A binder for this site on the NADPH-dependent FMN reductase-like domain-containing protein faced a problem of mixed chemistry. Acidic and basic side chains lay among aromatic and aliphatic ones, across a surface made mostly of helices and strands. Covering nonpolar groups is generally favorable, but covering a charge strips away its water, a cost that a suitable partner must repay.

The target sequence was: MLIYIIVGSVREGRTAIKVANWVFDYLKQHHQSSIQVELIDLKEWNLALFAGSHPPATGIYDLPKQQAWADKIAQAHAFILISPEYNHGYSPALKNALDYLGKEWKNKPVAFIGYGSTNGSRSISQIRQVTSSLDMIDPNAVIEIRDIFKRNKEDKFEPNEFEIKALDGMVEKLKKYAIN

The starting binder, a nanobody, was: QVQLVESGGGLVQPGGSLRLSCVASGFTSRTFSVQNMGWFRQAPGKEREGLSRIGNVGIEKTSYSDSVKGRFTISRDNAKNTVYLQMNSLKPEDTAVYYCARGPTFSSWDPRNLYWGQGTQVTVSS

All structures and binding outcomes here were computed predictions, not measurements. Residues are numbered sequentially along each chain, not by an antibody scheme. Every change was made in the binder, within its loops CDR1, CDR2 and CDR3.

The first variant carried F106→Y in CDR3, where phenylalanine had made a backbone hydrogen bond to target E44. The binding prediction was a loss, and the starting design stayed. Tyrosine kept the same bond, so the contacts did not explain the cost of the added hydroxyl.

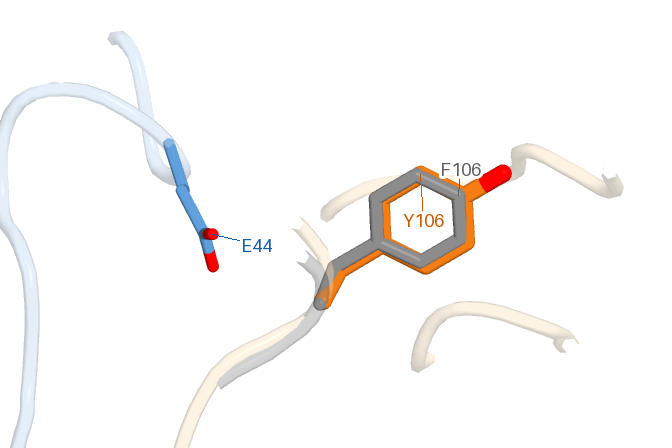
F106→Y is shown beside target E44, with the old side chain gray, the new one orange and the target blue. Only one of the repeated predictions is pictured each time, with dashes for its possible hydrogen bonds; the description keeps to bonds found in a majority of the models.

V34→D in CDR1 was paired with I59→R in CDR2. Valine had rested against target A68, D71 and K72, with a backbone hydrogen bond to that lysine, and isoleucine had touched target E44. The variant was predicted to bind far less strongly than the starting design and was dropped. It could not be placed reliably on the target. Putting a carboxylate beside target D71 was a plausible cause, although the arginine could also have been responsible.

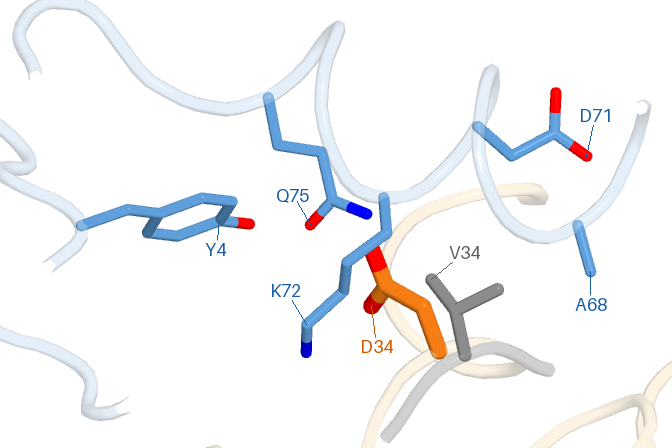
V34→D is overlaid on the earlier design's pose, near target A68, D71 and K72.

G58→A altered a CDR2 glycine whose contact had been a backbone hydrogen bond to target K65. In this binder, the change boosted predicted binding, giving a new best design so far. Alanine kept the bond and also nestled against target W45 and K65. Its methyl group probably filled a small space between the indole ring and the lysine's hydrocarbon stem.

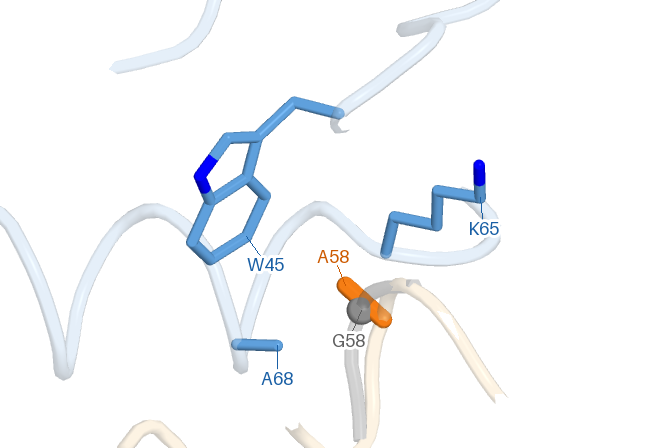
G58→A is shown with target W45, K65 and A68.

R30→Q in CDR1 came with N113→Y in CDR3. Arginine had touched target Q67 and formed a salt bridge with target D71, while asparagine had touched target F24 and hydrogen-bonded to target D25. The computed verdict was essentially no change, and neither substitution was kept. Glutamine only grazed target D71, whereas tyrosine lay against target F24, D25 and K28. Binder P104 and Y115 lost their contacts with target L39 and V37, respectively. The new packing may have offset these losses.

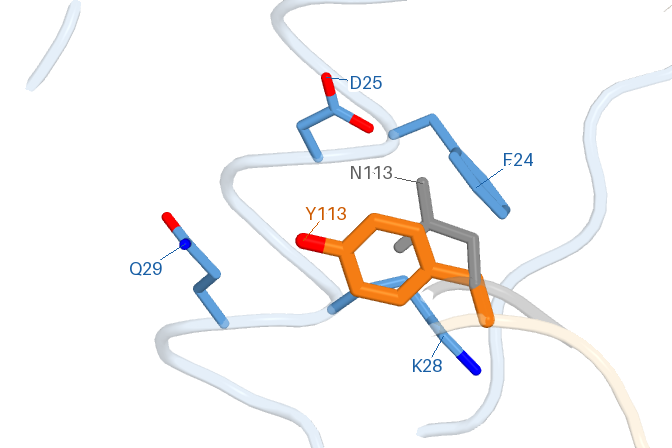
N113→Y is shown with target F24, D25 and K28.

The next variant combined S33→R in CDR1 with P104→N in CDR3. Serine had made no lasting contact, and proline had sat against target F24 and L39. This variant was predicted to bind more strongly than the best design so far and replaced it. Arginine reached target A68 and formed a salt bridge with target D71, while asparagine met target F24 and E38. Binder R112 gained a backbone hydrogen bond to target K28, though binder Q35 and Y115 lost hydrogen bonds. The new salt bridge was an attractive explanation, but the changes were not tested apart.

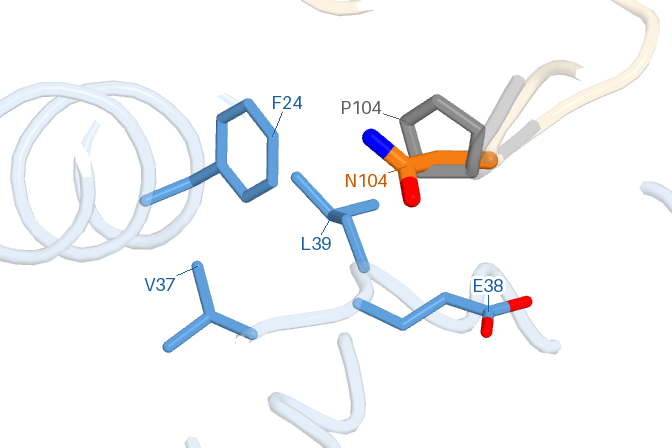
P104→N is shown with target F24, E38 and L39.

A58→W was tried with S107→K in CDR3. Alanine had fitted against target W45 and K65, and serine had hydrogen-bonded to target E44 through backbone and side chain. Together the changes sharply reduced predicted binding and were discarded. No dependable bound arrangement emerged. Tryptophan may have been too large, lysine may have disrupted the serine's short-range bonding, or both.

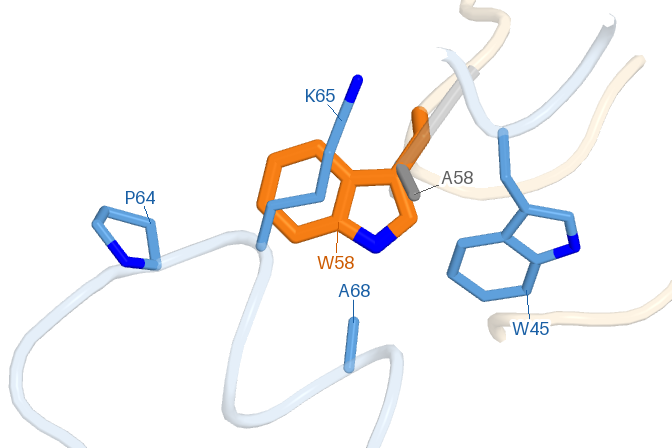
A58→W is shown with target W45, P64, K65 and A68.

A58→Y changed only the alanine beside target W45 and K65. The prediction was a large loss, so alanine stayed. The model found no convincing placement for the binder, suggesting that a space suited to a methyl group could not take an aromatic ring.

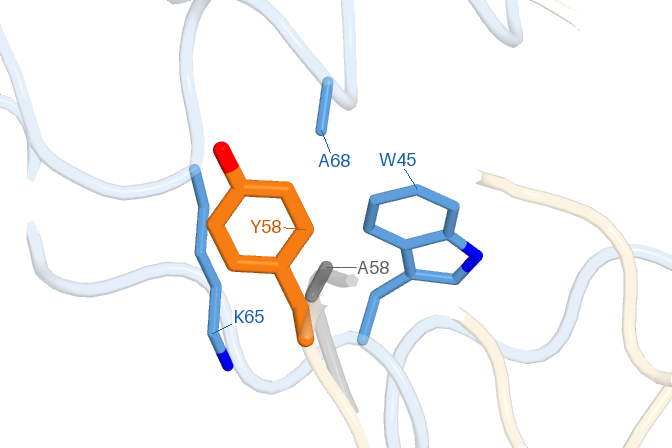
A58→Y is shown with target W45, K65 and A68.

I59→Y and N113→E replaced the isoleucine touching target E44 and the asparagine touching target F24 and D25. The variant was expected to bind less strongly than the best design so far and was set aside. Tyrosine still met target E44, and glutamate still met target F24, but a negative charge now stood near target D25 in place of a hydrogen bond. Binder N56 lost contact with target W45, while binder Q35 regained its bond to target Q75. Repulsion between the acids probably contributed, though the tyrosine's share was unknown.

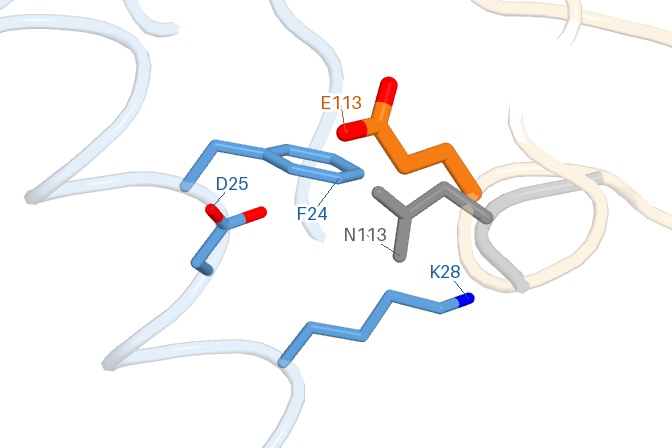
N113→E is shown with target F24, D25 and K28.

A58→R put a long, flexible side chain where alanine had touched target W45 and K65. In this binder, it greatly reduced predicted binding and was not kept. The binder's position was too uncertain to assign contacts. Positive charge near target K65 may have hurt, but bulk was the simpler explanation, since it also fitted the results with uncharged rings.

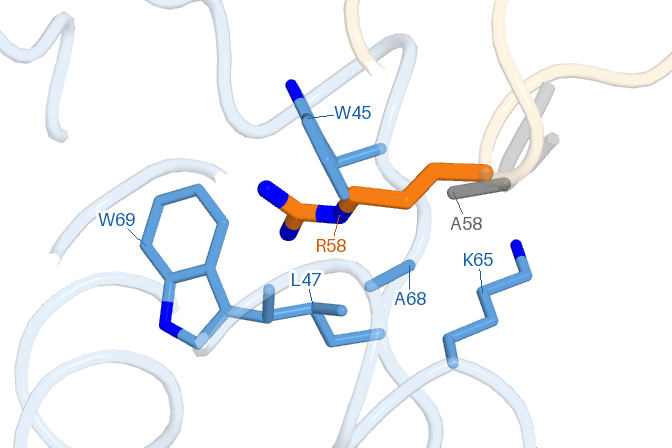
A58→R is overlaid on the earlier design's pose, near target W45, K65, A68 and W69.

N56→Y changed a CDR2 asparagine that had leaned on target W45. The computed result was a large loss, and asparagine was retained. Tyrosine both touched and hydrogen-bonded to target W45, and binder Q35 bonded to target Q75. However, binder A58 lost its backbone bond to target K65, and binder V34 and T105 parted from target D71 and L39, respectively. The ring seemed to win its local contact by unseating all three loops.

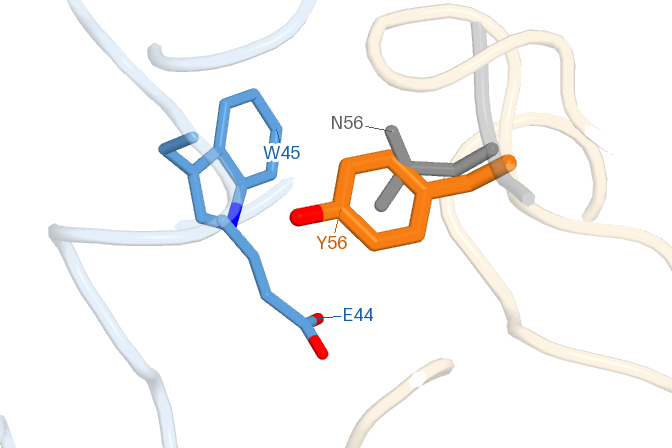
N56→Y is shown with target E44 and W45.

R33→G was combined with T105→S in CDR3. Arginine had touched target A68 and paired with target D71, and threonine had rested on target L39. The variant was predicted to bind less strongly than the best design so far, which stood. Glycine made no lasting contact, and serine traded the leucine contact for a hydrogen bond to target E44. Either the missing salt bridge or the missing packing could have accounted for the decline.

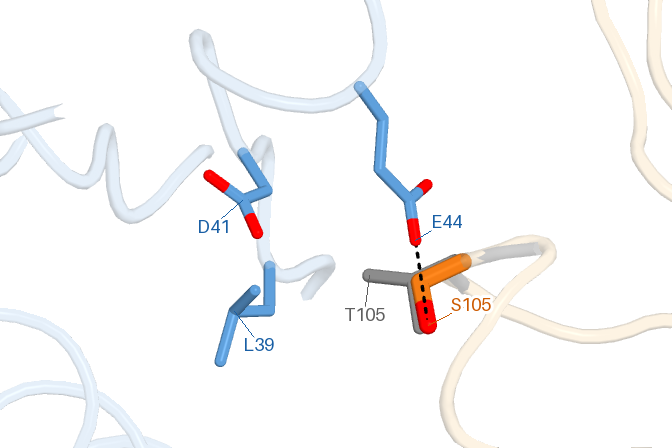
T105→S, from the paired variant, is shown with target L39, D41 and E44.

T105→S was then made alone, removing a methyl group from the threonine against target L39. This change reduced predicted binding and was dropped too. Serine merely brushed target E44, suggesting that the methyl had supplied useful nonpolar contact with the leucine. Because this change sufficed for a loss, the preceding pair could not establish the value of binder R33.

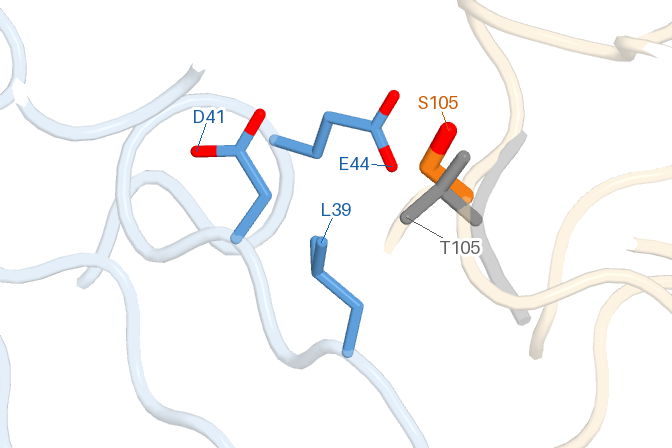
T105→S alone is shown with target L39, D41 and E44.

T31→I in CDR1 accompanied A58→G. Threonine had touched target Q75, and alanine had touched target W45 and K65. The prediction for the pair was a large loss, and neither was carried forward. Isoleucine preserved the contact with target Q75, while glycine kept only the backbone bond to target K65. Losing the methyl probably mattered, given the earlier gain from adding it, but a nonpolar isoleucine beside a polar amide may have added to the cost.

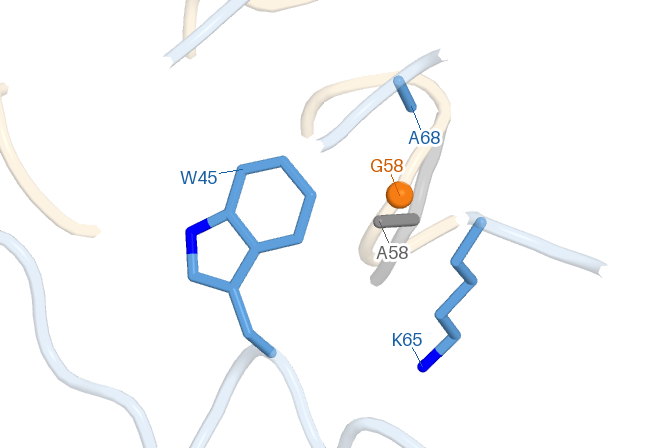
A58→G is shown with target W45, K65 and A68.

Q35→E in CDR1 came with D110→G in CDR3. Glutamine had only skimmed target E38, K72 and Q75, and aspartate had made no persistent contact. The variant was predicted to bind more strongly and became the best design so far. Glutamate formed a salt bridge with target K72, while glycine made no lasting contact. Binder N104 now touched target L39 and hydrogen-bonded to its backbone. Against this, binder E35 lay near target E38 and binder R102 near target K72, both like-charge pairings. Binder V34 and R112 also lost backbone bonds, and binder N113 left target F24. The new salt bridge may have outweighed these costs, or glycine may have let CDR3 settle differently.

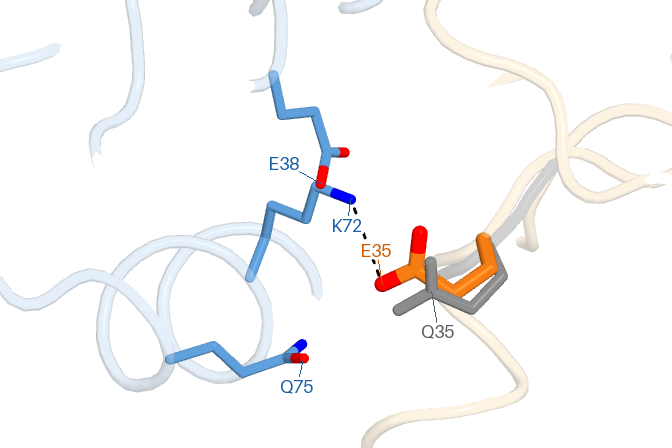
Q35→E is shown with target E38, K72 and Q75.

F106→H and L114→Q both lay in CDR3. Phenylalanine had made its backbone bond to target E44, and leucine had covered target F24 and E38. In this binder, the pair greatly reduced predicted binding and was rejected. Histidine kept the bond and added contact with target E44, whereas glutamine exchanged the leucine's packing for a backbone bond to target K28. Binder V34 and Y115 regained hydrogen bonds and binder R102 moved clear of target K72, but binder N104 lost its bond to target L39. Lost nonpolar contact with target F24 was a likely cost, although replacing binder F106 had also hurt before.

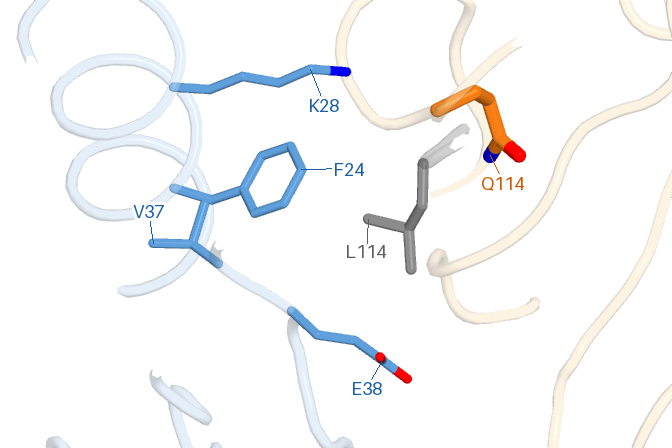
L114→Q is shown with target F24, K28 and E38.

N56→D was paired with R112→L in CDR3. Asparagine had touched target W45, while arginine had lain along target N21 and F24 and formed a salt bridge with target D25. The computed verdict was a large loss, leaving the best design so far unchanged. No trustworthy complex was obtained. Leucine could not have kept the salt bridge, and aspartate may have been unwelcome near target E44, but their effects could not be separated.

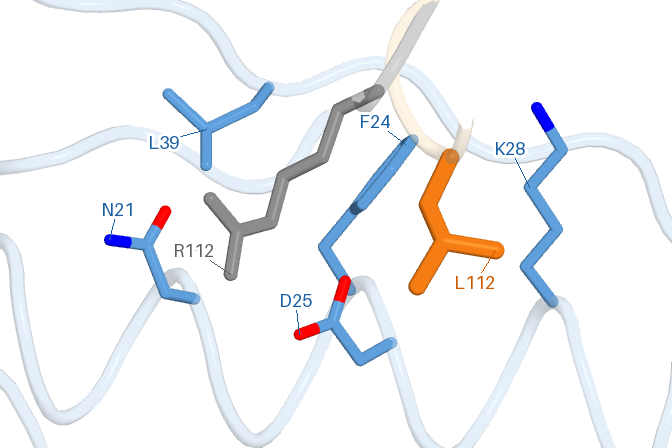
R112→L is shown with target N21, F24 and D25.

The best design overall carried S33→R, Q35→E, G58→A, P104→N and D110→G. It was predicted to bind far more strongly than the start, with a confidently modelled interface.

Its sequence was: QVQLVESGGGLVQPGGSLRLSCVASGFTSRTFRVENMGWFRQAPGKEREGLSRIGNVAIEKTSYSDSVKGRFTISRDNAKNTVYLQMNSLKPEDTAVYYCARGNTFSSWGPRNLYWGQGTQVTVSS

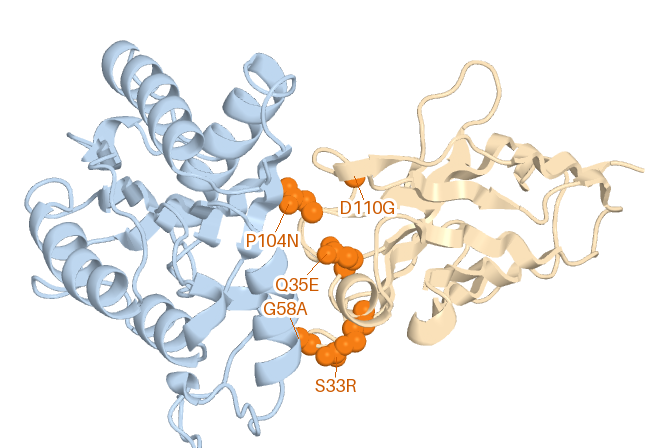
The whole final complex is shown with the target pale blue, the binder pale orange and the side chains that differ from the start as orange spheres.

Taken together, the predictions favored compact side chains near target W45 and L39. The clearest evidence, from single changes, supported alanine at binder position 58, asparagine over tyrosine at 56, and threonine over serine at 105. Phenylalanine was also preferred to tyrosine at binder position 106, for no evident reason.

Around these positions, the favored design matched charges: binder R30 and R33 with target D71, binder E35 with target K72, binder R102 with target E38, and binder R112 with target D25. It kept nonpolar binder V34 against target A68 and binder L114 against target F24, with small, polar binder S107 bonded to target E44. These assignments were less certain, resting on paired changes or modelled contacts alone. Above all, the predictions favored avoiding bulk at binder positions 56 and 58 and, more tentatively, avoiding an acid facing target D25 or D71 and polar replacements for snug nonpolar contacts.